Scientist: The target is the protein component of bacterial ribonuclease P: MPECFAQHERIKRKTDFQRVYQEGSKRVSSSFILYSTIEQGRSYCRLGITASRKVGNAVVRNRCKRVLREIFRRHKPLLPQGMDIVVVVRRAMTEKRYHEILDEFCCALS

The starting binder is this nanobody, with both chains numbered sequentially: QVQLVESGGGVVQPGRSLRLSCAASGFTGDMFENGWYRQAPGKQRELVASIDGIDSIINYADSVKGRFTISRDNSKNTMYLQMNSLKPEDTAVYYCATSHNPESPGYDYWGQGTQVTVSS

Predicted structure:
């Protein structure tokens, strides 16, 4: 089994998404809008991903989510402790290569 | 507490223009899904125009294409509907709607509506 993106590292609750949207720092890029905040009392980072139907069909949206989960899984050791990250997918992401999306992700968090 | 307030409705002659405004208050996040709907007497509420807050993708009902223009002013949390070349069939109560959830199929918040009447 490859190193996992564990269930406790997933933002799933509506109230958690809303908190990050409202309180977090916002960074806009061509592939996504990234919101982030630091949560006290937690050492691990979490990732939430949203993609509206305007991005594409379910296959397209799920591919976008898989790419972002892969980026998170491979790069989370470089993130501050306790960071909650919510990524809102933009349509342009569907035409980007992995490394382009990775560069945008790293830039948004630097 | 999120509140949407429509303004700009009224009674006008055919061929004239109106500009509707939808101001959001009590909203501390982004408005990801935004739209104008209308309901004429005896009819179902229908989508007139929509604009998303992510990529500014715009959709119009066929009956208003070329006559109506939707836009947003992000600095004021305000959405607009410019209605040109108005016709009697545009007579309806117009509602604005928005959602804080980009994956929701519906809208979380609705205004109370503003009446538009087009008659001679």
């Amino acid at each position: 089994m490859p190193e996992c993106f564990a269930q406790h590292e997933r933002i799933k609750r509506k109230t958690d998404f809303q908190r990050v949207y409202q309180e977090g720092s916002k960074r806009v890029s061509s592939s996504f809008i990234l919101y982030s905040t630091i949560e006290q009392g937690r050492s691990y980072c979490r990732l939430g991903i949203t993609a509206s139907r305007k991005v594409g069909n379910a296959v397209v949206r799920n591919r976008c989510k898989r790419v972002l989960r892969e980026i998170f899984r491979r790069h989370k050791p470089l993130l501050p402790q306790g960071m909650d990250i919510v990524v809102v997918v933009r349509r342009a992401m569907t035409e980007k290569r992995y490394h382009e999306i990775l560069d945008e992700f790293c830039c948004a968090l630097s | 507490q999120v509140q949407l307030v429509e303004s700009g409705g009224g009674v006008v002659q055919p061929g004239r223009s109106l500009r509707l405004s939808c101001a959001a208050s009590g909203f501390t996040g982004d408005m990801f899904e935004n739209g104008w709907y209308r309901q004429a007497p005896g009819k179902q509420r229908e989508l007139v125009a929509s604009i998303d807050g992510i990529d500014s993708i715009i959709n119009y009902a066929d009956s208003v294409k070329g006559r109506f223009t939707i836009s947003r002013d992000n600095s004021k949390n305000t959405m607009y509907l410019q209605m040109n070349s108005l016709k009697p069939e545009d007579t309806a109560v117009y509602y604005c709607a928005t959602s804080h959830n980009p994956e929701s199929p519906g809208y979380d918040y609705w205004g109370q509506g503003t009446q538009v009447t087009v008659s001679s």

Colleague: All structures and binding effects here are computed predictions, not measurements.

Scientist: The first trial pairs F32V with I54T. Binder Phe32 rests against target Tyr21, Tyr35 and Val88, and binder Ile54 against target Val88 and Arg90. What happens?

Colleague: The pair is expected to reduce affinity greatly, so the start remains the parent sequence, the design each trial builds on. No reliable pose emerges, perhaps because the smaller side chains leave a hydrophobic patch poorly covered.

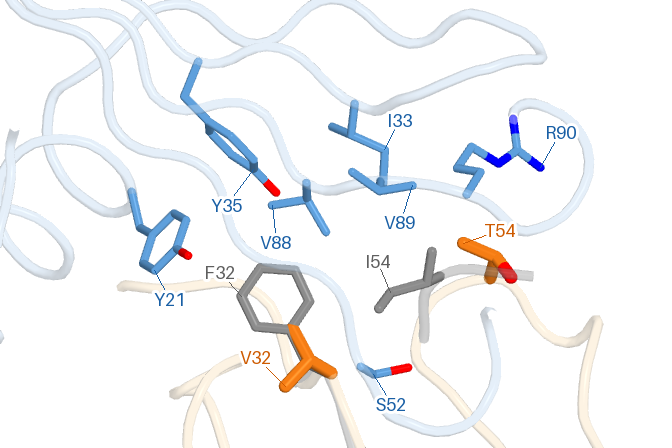
F32V and I54T overlaid on the parent pose near target Tyr21, Tyr35, Val88 and Arg90, with old side chains gray, new ones orange and target residues blue. Throughout, dashed lines are the polar contacts of just the one model drawn; some don't hold up in repeat predictions, and the text doesn't count them.

Scientist: What about T28L with D30G? Binder Thr28 grazes target Gln22, while binder Asp30 makes a salt bridge to target Lys26 and a hydrogen bond to Tyr35.

Colleague: This is expected to be a stronger binder, and both edits are kept. Leu28 still grazes Gln22, and Gly30 only brushes target Tyr21 and Tyr35. Binder Phe27, Pro102 and Glu103 gain contacts with target Gln22, Ser52 and Thr50, respectively, which may outweigh the lost bonds.

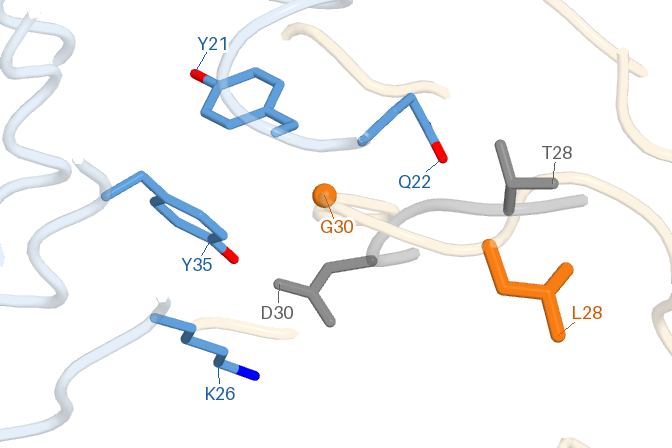
T28L and D30G beside target Tyr21, Gln22, Lys26 and Tyr35.

Scientist: Next come G30D and E33Y. Binder Gly30 has those light contacts, and binder Glu33 forms a salt bridge with target Lys54.

Colleague: Together they are computed to be favorable and enter the parent sequence. Asp30 regains its bonds to target Lys26 and Tyr35, while Tyr33 skims target Ser52 and Lys54. The restored bonds may help offset losses such as binder Asp55's bridge to target Arg90, but neither edit can be credited alone.

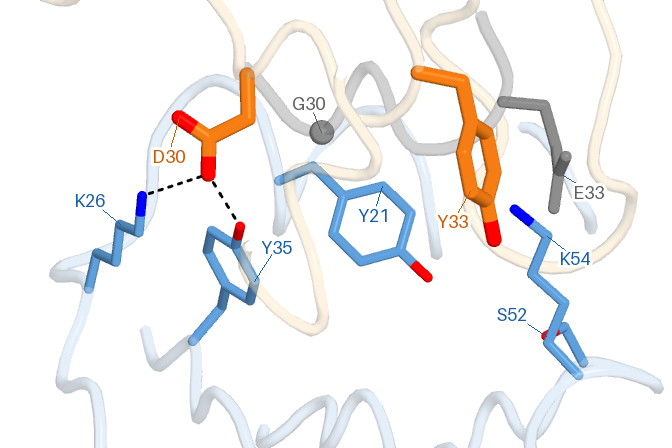
G30D and E33Y near target Lys26, Tyr35, Ser52 and Lys54.

Scientist: And Y33Q with P102S? Binder Tyr33 skims the target, whereas binder Pro102 nestles against target Tyr21, Thr50 and Val88.

Colleague: A much weaker binder is expected, so neither stays. Its placement is uncertain; serine may sacrifice both proline's nonpolar contact and its stiffening of CDR3.

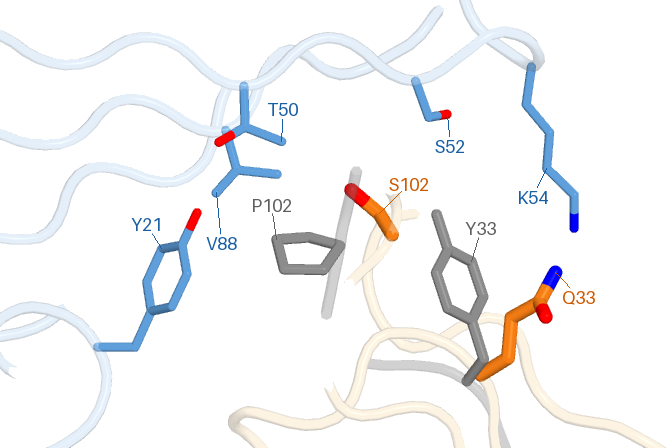
Y33Q and P102S overlaid on the parent pose near target Tyr21, Thr50, Lys54 and Val88.

Scientist: What does Y33V do alone, given Tyr33's light contact with target Ser52 and Lys54?

Colleague: It is computed to be highly unfavorable and is dropped. No dependable pose appears, which such slight contacts do not explain.

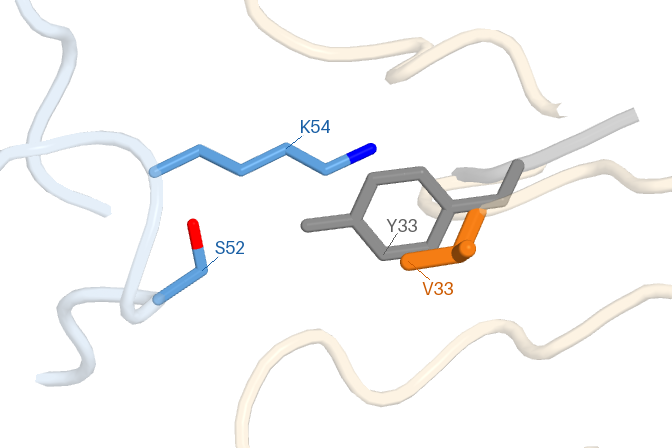
Y33V beside target Ser52 and Lys54.

Scientist: How about S56T in CDR2? Binder Ser56 just reaches target Arg90.

Colleague: That edit is expected to reduce affinity sharply, so serine stays. The variant has no convincing pose. The contact offers little explanation, though threonine's branching might strain the loop.

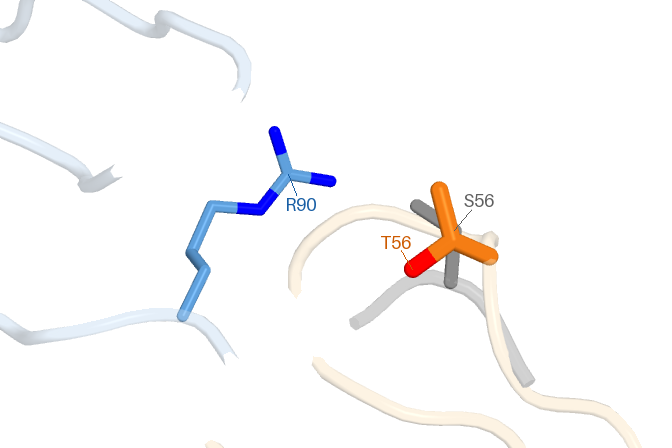
S56T overlaid on the parent pose near target Arg90.

Scientist: Take D30F with E103Y. Binder Asp30 bonds to target Lys26 and Tyr35, and binder Glu103 lies against target Thr50.

Colleague: The pair is computed to be strongly unfavorable and is discarded. There is no trustworthy pose. Trading two acids for bulky rings plausibly suits this basic surface poorly.

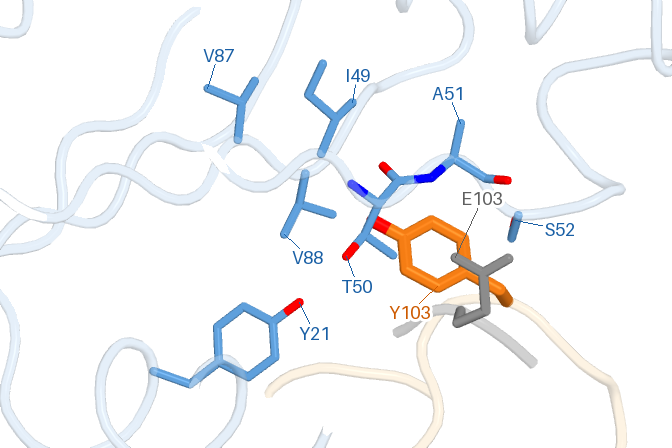
E103Y overlaid on the parent pose near target Thr50, Ala51 and Ser52.

Scientist: What of P105D? Binder Pro105, in CDR3, sits against target Ser52 and Lys54.

Colleague: It is expected to enhance affinity and joins the parent sequence. Asp105 has no lasting target contact, but binder Phe32 regains target Val88, and binder Asp52 gains a salt bridge to target Arg91. The benefit may be indirect, through a freer loop or added negative charge near a basic protein.

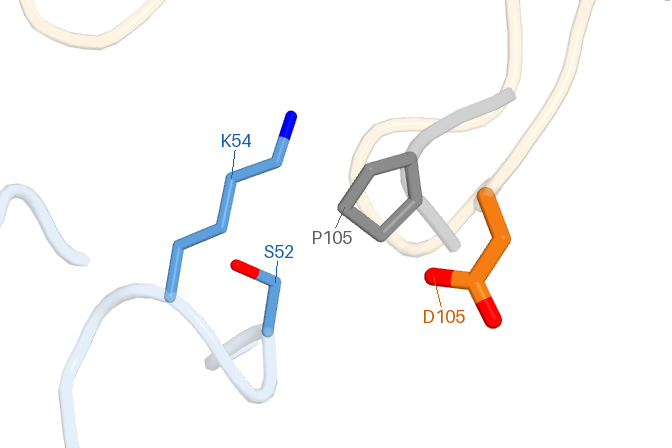
P105D beside target Ser52 and Lys54.

Scientist: Consider F32W with D55L. Binder Phe32 meets target Tyr21, Tyr35 and Val88, while binder Asp55 holds target Arg91 by a salt bridge and a hydrogen bond to its backbone.

Colleague: This is expected to be a far weaker binder and is set aside. It cannot be placed reliably. Tryptophan may be too large, and leucine cannot make aspartate's bonds.

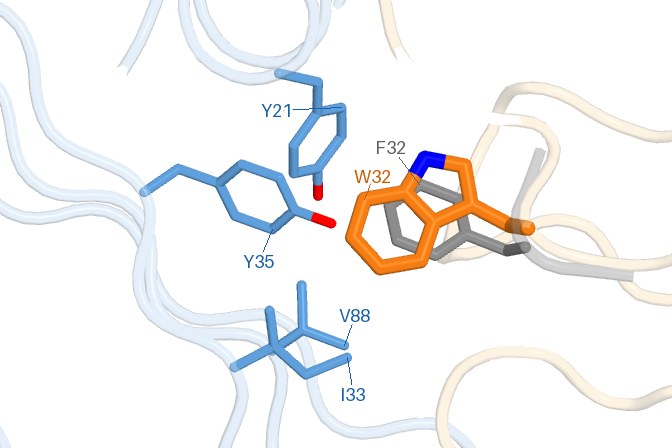
F32W overlaid on the parent pose near target Tyr21, Ile33, Tyr35 and Val88.

Scientist: And I57D with H100Q? Binder Ile57 grazes target Arg91, and binder His100 has a backbone hydrogen bond with target Gln18.

Colleague: They are expected to reduce affinity and are not kept. Gln100 preserves the backbone bond. Asp57 forms a salt bridge with Arg91 as binder Asp52 loses its own, suggesting that the acids compete for one partner.

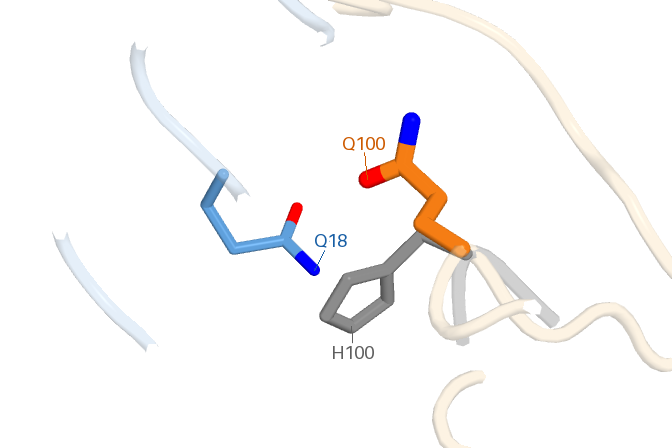
H100Q beside target Gln18.

Scientist: What does F27Y do? Binder Phe27 leans on target Gln22.

Colleague: It is computed to be about neutral, so the parent sequence stands. Tyr27 keeps that contact, and also touches and hydrogen bonds to target Gln18. The new bond may merely replace bonds to water.

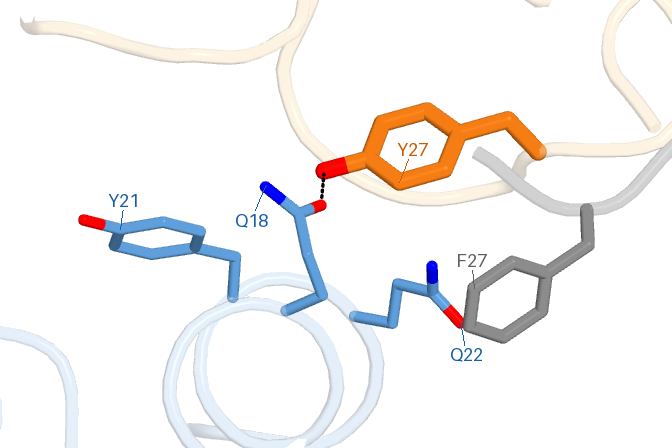
F27Y near target Gln18, Tyr21 and Gln22.

Scientist: How does Y33D fare? Binder Tyr33 now rests against target Lys54.

Colleague: Expect a much weaker binder, so tyrosine stays. Asp33 makes a salt bridge with Lys54, but binder Asp52 and Asp55 both lose theirs to target Arg91. The short acid may secure its partner at the expense of CDR2's fit.

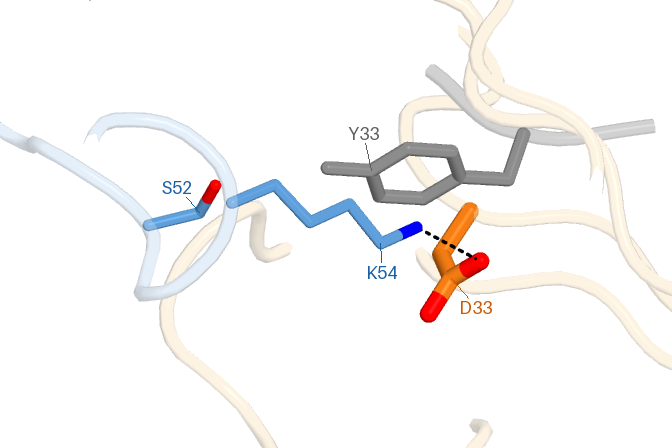
Y33D beside target Ser52 and Lys54.

Scientist: Now F27Q with F32W. Binder Phe27 contacts target Gln22, and binder Phe32 covers target Tyr21, Tyr35 and Val88.

Colleague: The combination is computed to be very unfavorable and is dropped. No clear pose forms. Crowding by tryptophan is again plausible, although it is not separated from its companion edit.

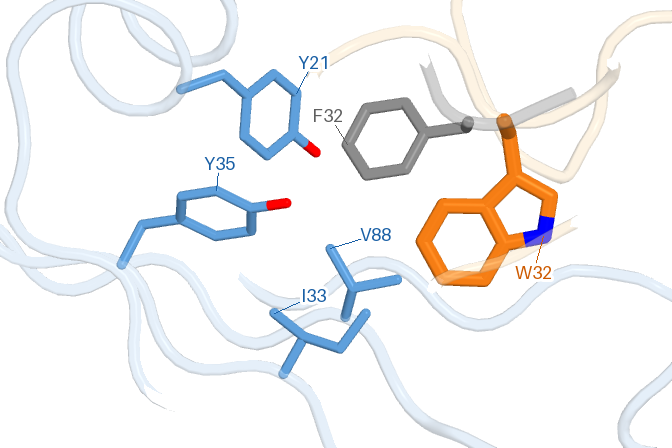
F32W overlaid on the parent pose beside target Tyr21, Tyr35 and Val88.

Scientist: What about F32L with P102H? Binder Phe32 covers that same patch, and binder Pro102 touches target Tyr21 and Thr50.

Colleague: They are expected to reduce affinity substantially, and neither is retained. The pose is unresolved. Both original residues meet Tyr21, so reshaping them may spoil a shared packing surface.

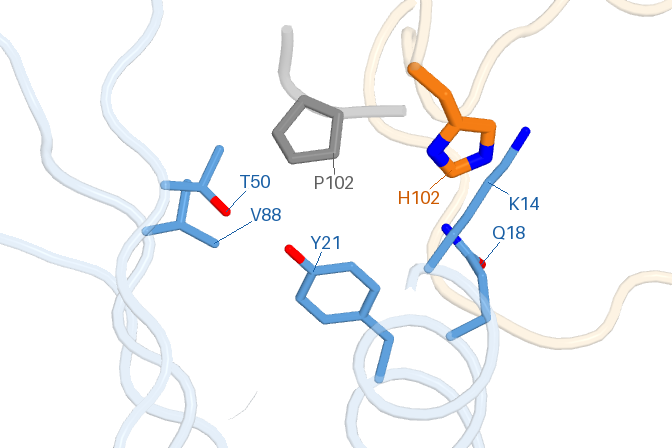
P102H overlaid on the parent pose near target Gln18, Tyr21 and Thr50.

Scientist: And I57P with P102S? Binder Ile57 brushes target Arg91, while binder Pro102 lies on target Tyr21 and Thr50.

Colleague: A far weaker binder is expected, leaving the parent sequence unchanged. There is no credible pose. Adding one proline and removing another could disturb the backbone of either loop.

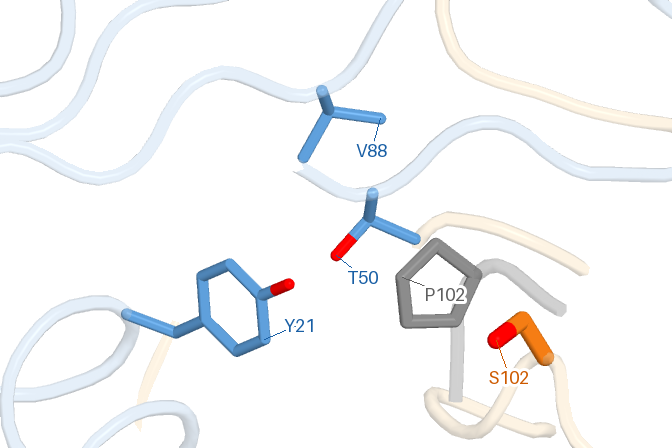
P102S overlaid on the parent pose near target Tyr21, Thr50 and Val88.

Scientist: Take G53F with I54W. Binder Gly53 just reaches target Ile33. Binder Ile54 sits against target Val88 and Arg90, with a backbone hydrogen bond to the latter.

Colleague: These are computed to be highly unfavorable and are discarded. No reliable placement emerges, possibly because this turn has no room for two large rings.

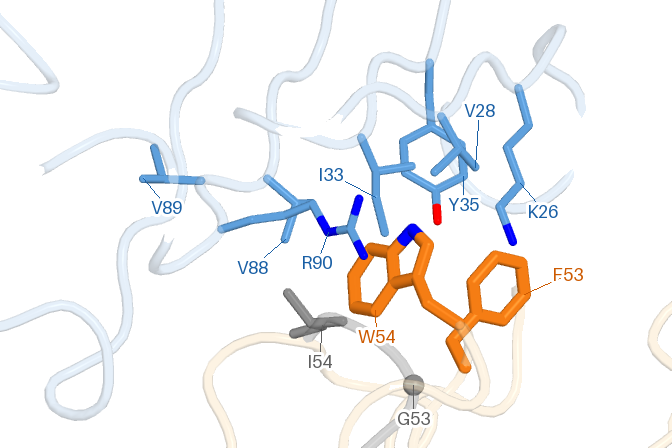
G53F and I54W overlaid on the parent pose near target Ile33, Val88 and Arg90.

Scientist: What happens with Y33L, replacing the ring that lies against target Lys54?

Colleague: It is expected to reduce affinity greatly and is not adopted. Leu33 finds no stable contact, binder Asp52 and Asp55 lose their bridges to target Arg91, and binder His100 loses its bond with target Gln18. A new bridge from binder Glu103 to target Lys65 apparently cannot compensate. Hydrophobicity alone seems insufficient at this position.

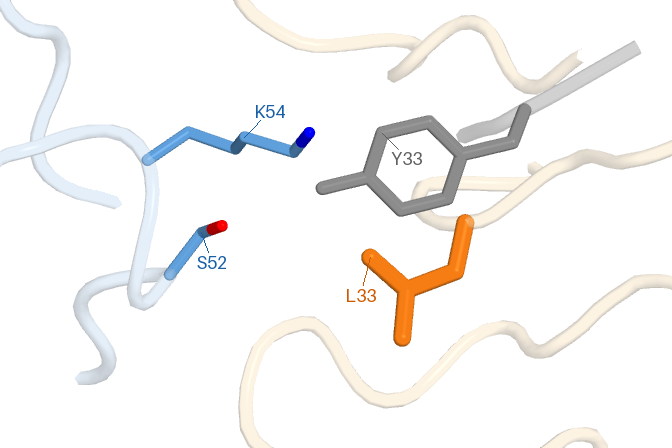
Y33L beside target Ser52 and Lys54.

Scientist: How about D30P with Y33N? Binder Asp30 bonds to target Lys26 and Tyr35, and binder Tyr33 contacts target Lys54.

Colleague: This variant is expected to be a much weaker binder and is set aside. Pro30 rests on target Tyr21 and Tyr35, and Asn33 hydrogen bonds to Lys54. However, the pose shifts, and binder Phe32 leaves both tyrosines for target Thr50, which may cost more than the new contacts provide.

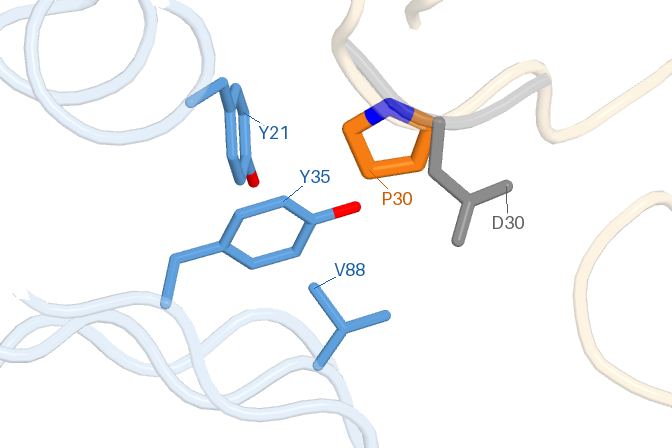
D30P near target Tyr21, Tyr35 and Val88, with the parent binder overlaid on the variant's pose.

Scientist: And I54E with I57Q? Binder Ile54 meets target Val88 and Arg90, and binder Ile57 grazes target Arg91.

Colleague: The pair is computed to be strongly unfavorable and is dropped. Its pose is uncertain. Despite the nearby arginines, glutamate may be a poor partner for nonpolar Val88.

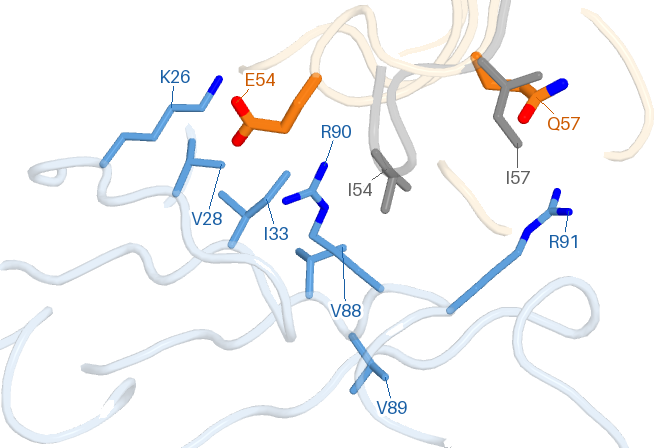
I54E and I57Q overlaid on the parent pose near target Val88, Arg90 and Arg91.

Scientist: Which design comes out best overall?

Colleague: The one carrying T28L, E33Y and P105D, with Asp30 restored. It is expected to be a much stronger binder than the start, though confidence in its modelled interface is only moderate. Its sequence is: QVQLVESGGGVVQPGRSLRLSCAASGFLGDMFYNGWYRQAPGKQRELVASIDGIDSIINYADSVKGRFTISRDNSKNTMYLQMNSLKPEDTAVYYCATSHNPESDGYDYWGQGTQVTVSS

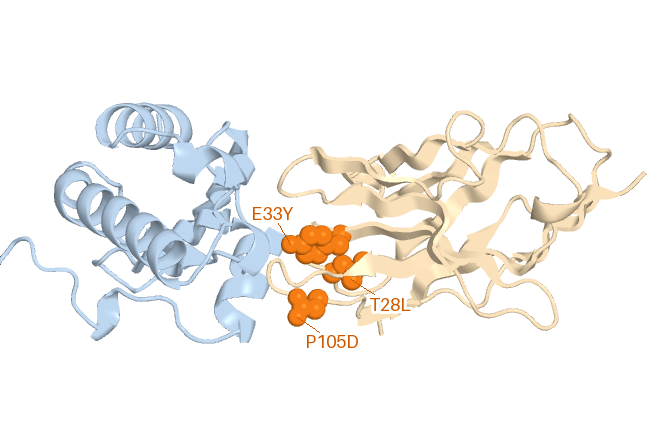
The final complex, with the target pale blue, the binder pale orange and side chains that differ from the start as orange spheres.

Scientist: So what does this target want from a binder?

Colleague: The predictions favor a closely fitted nonpolar center bordered by acids. Binder Phe32, Ile54 and Pro102 cover the patch formed by target Tyr21, Tyr35, Thr50 and Val88, although the case for each rests on paired edits. Around them, binder Asp30 pairs with target Lys26, binder Asp52 with target Lys54 and Arg91, and binder Asp55 with target Arg91.

At binder position 33 they favor tyrosine against target Lys54 over valine, leucine or aspartate. At 56 they prefer serine, which hydrogen bonds to target Arg90 in the final model, to threonine, and at 105 aspartate to proline. They disfavor combinations that resize the central side chains, crowd CDR2 or swap interface acids for bulky hydrophobic residues. A new salt bridge is not predicted to help when existing ones are lost along the way.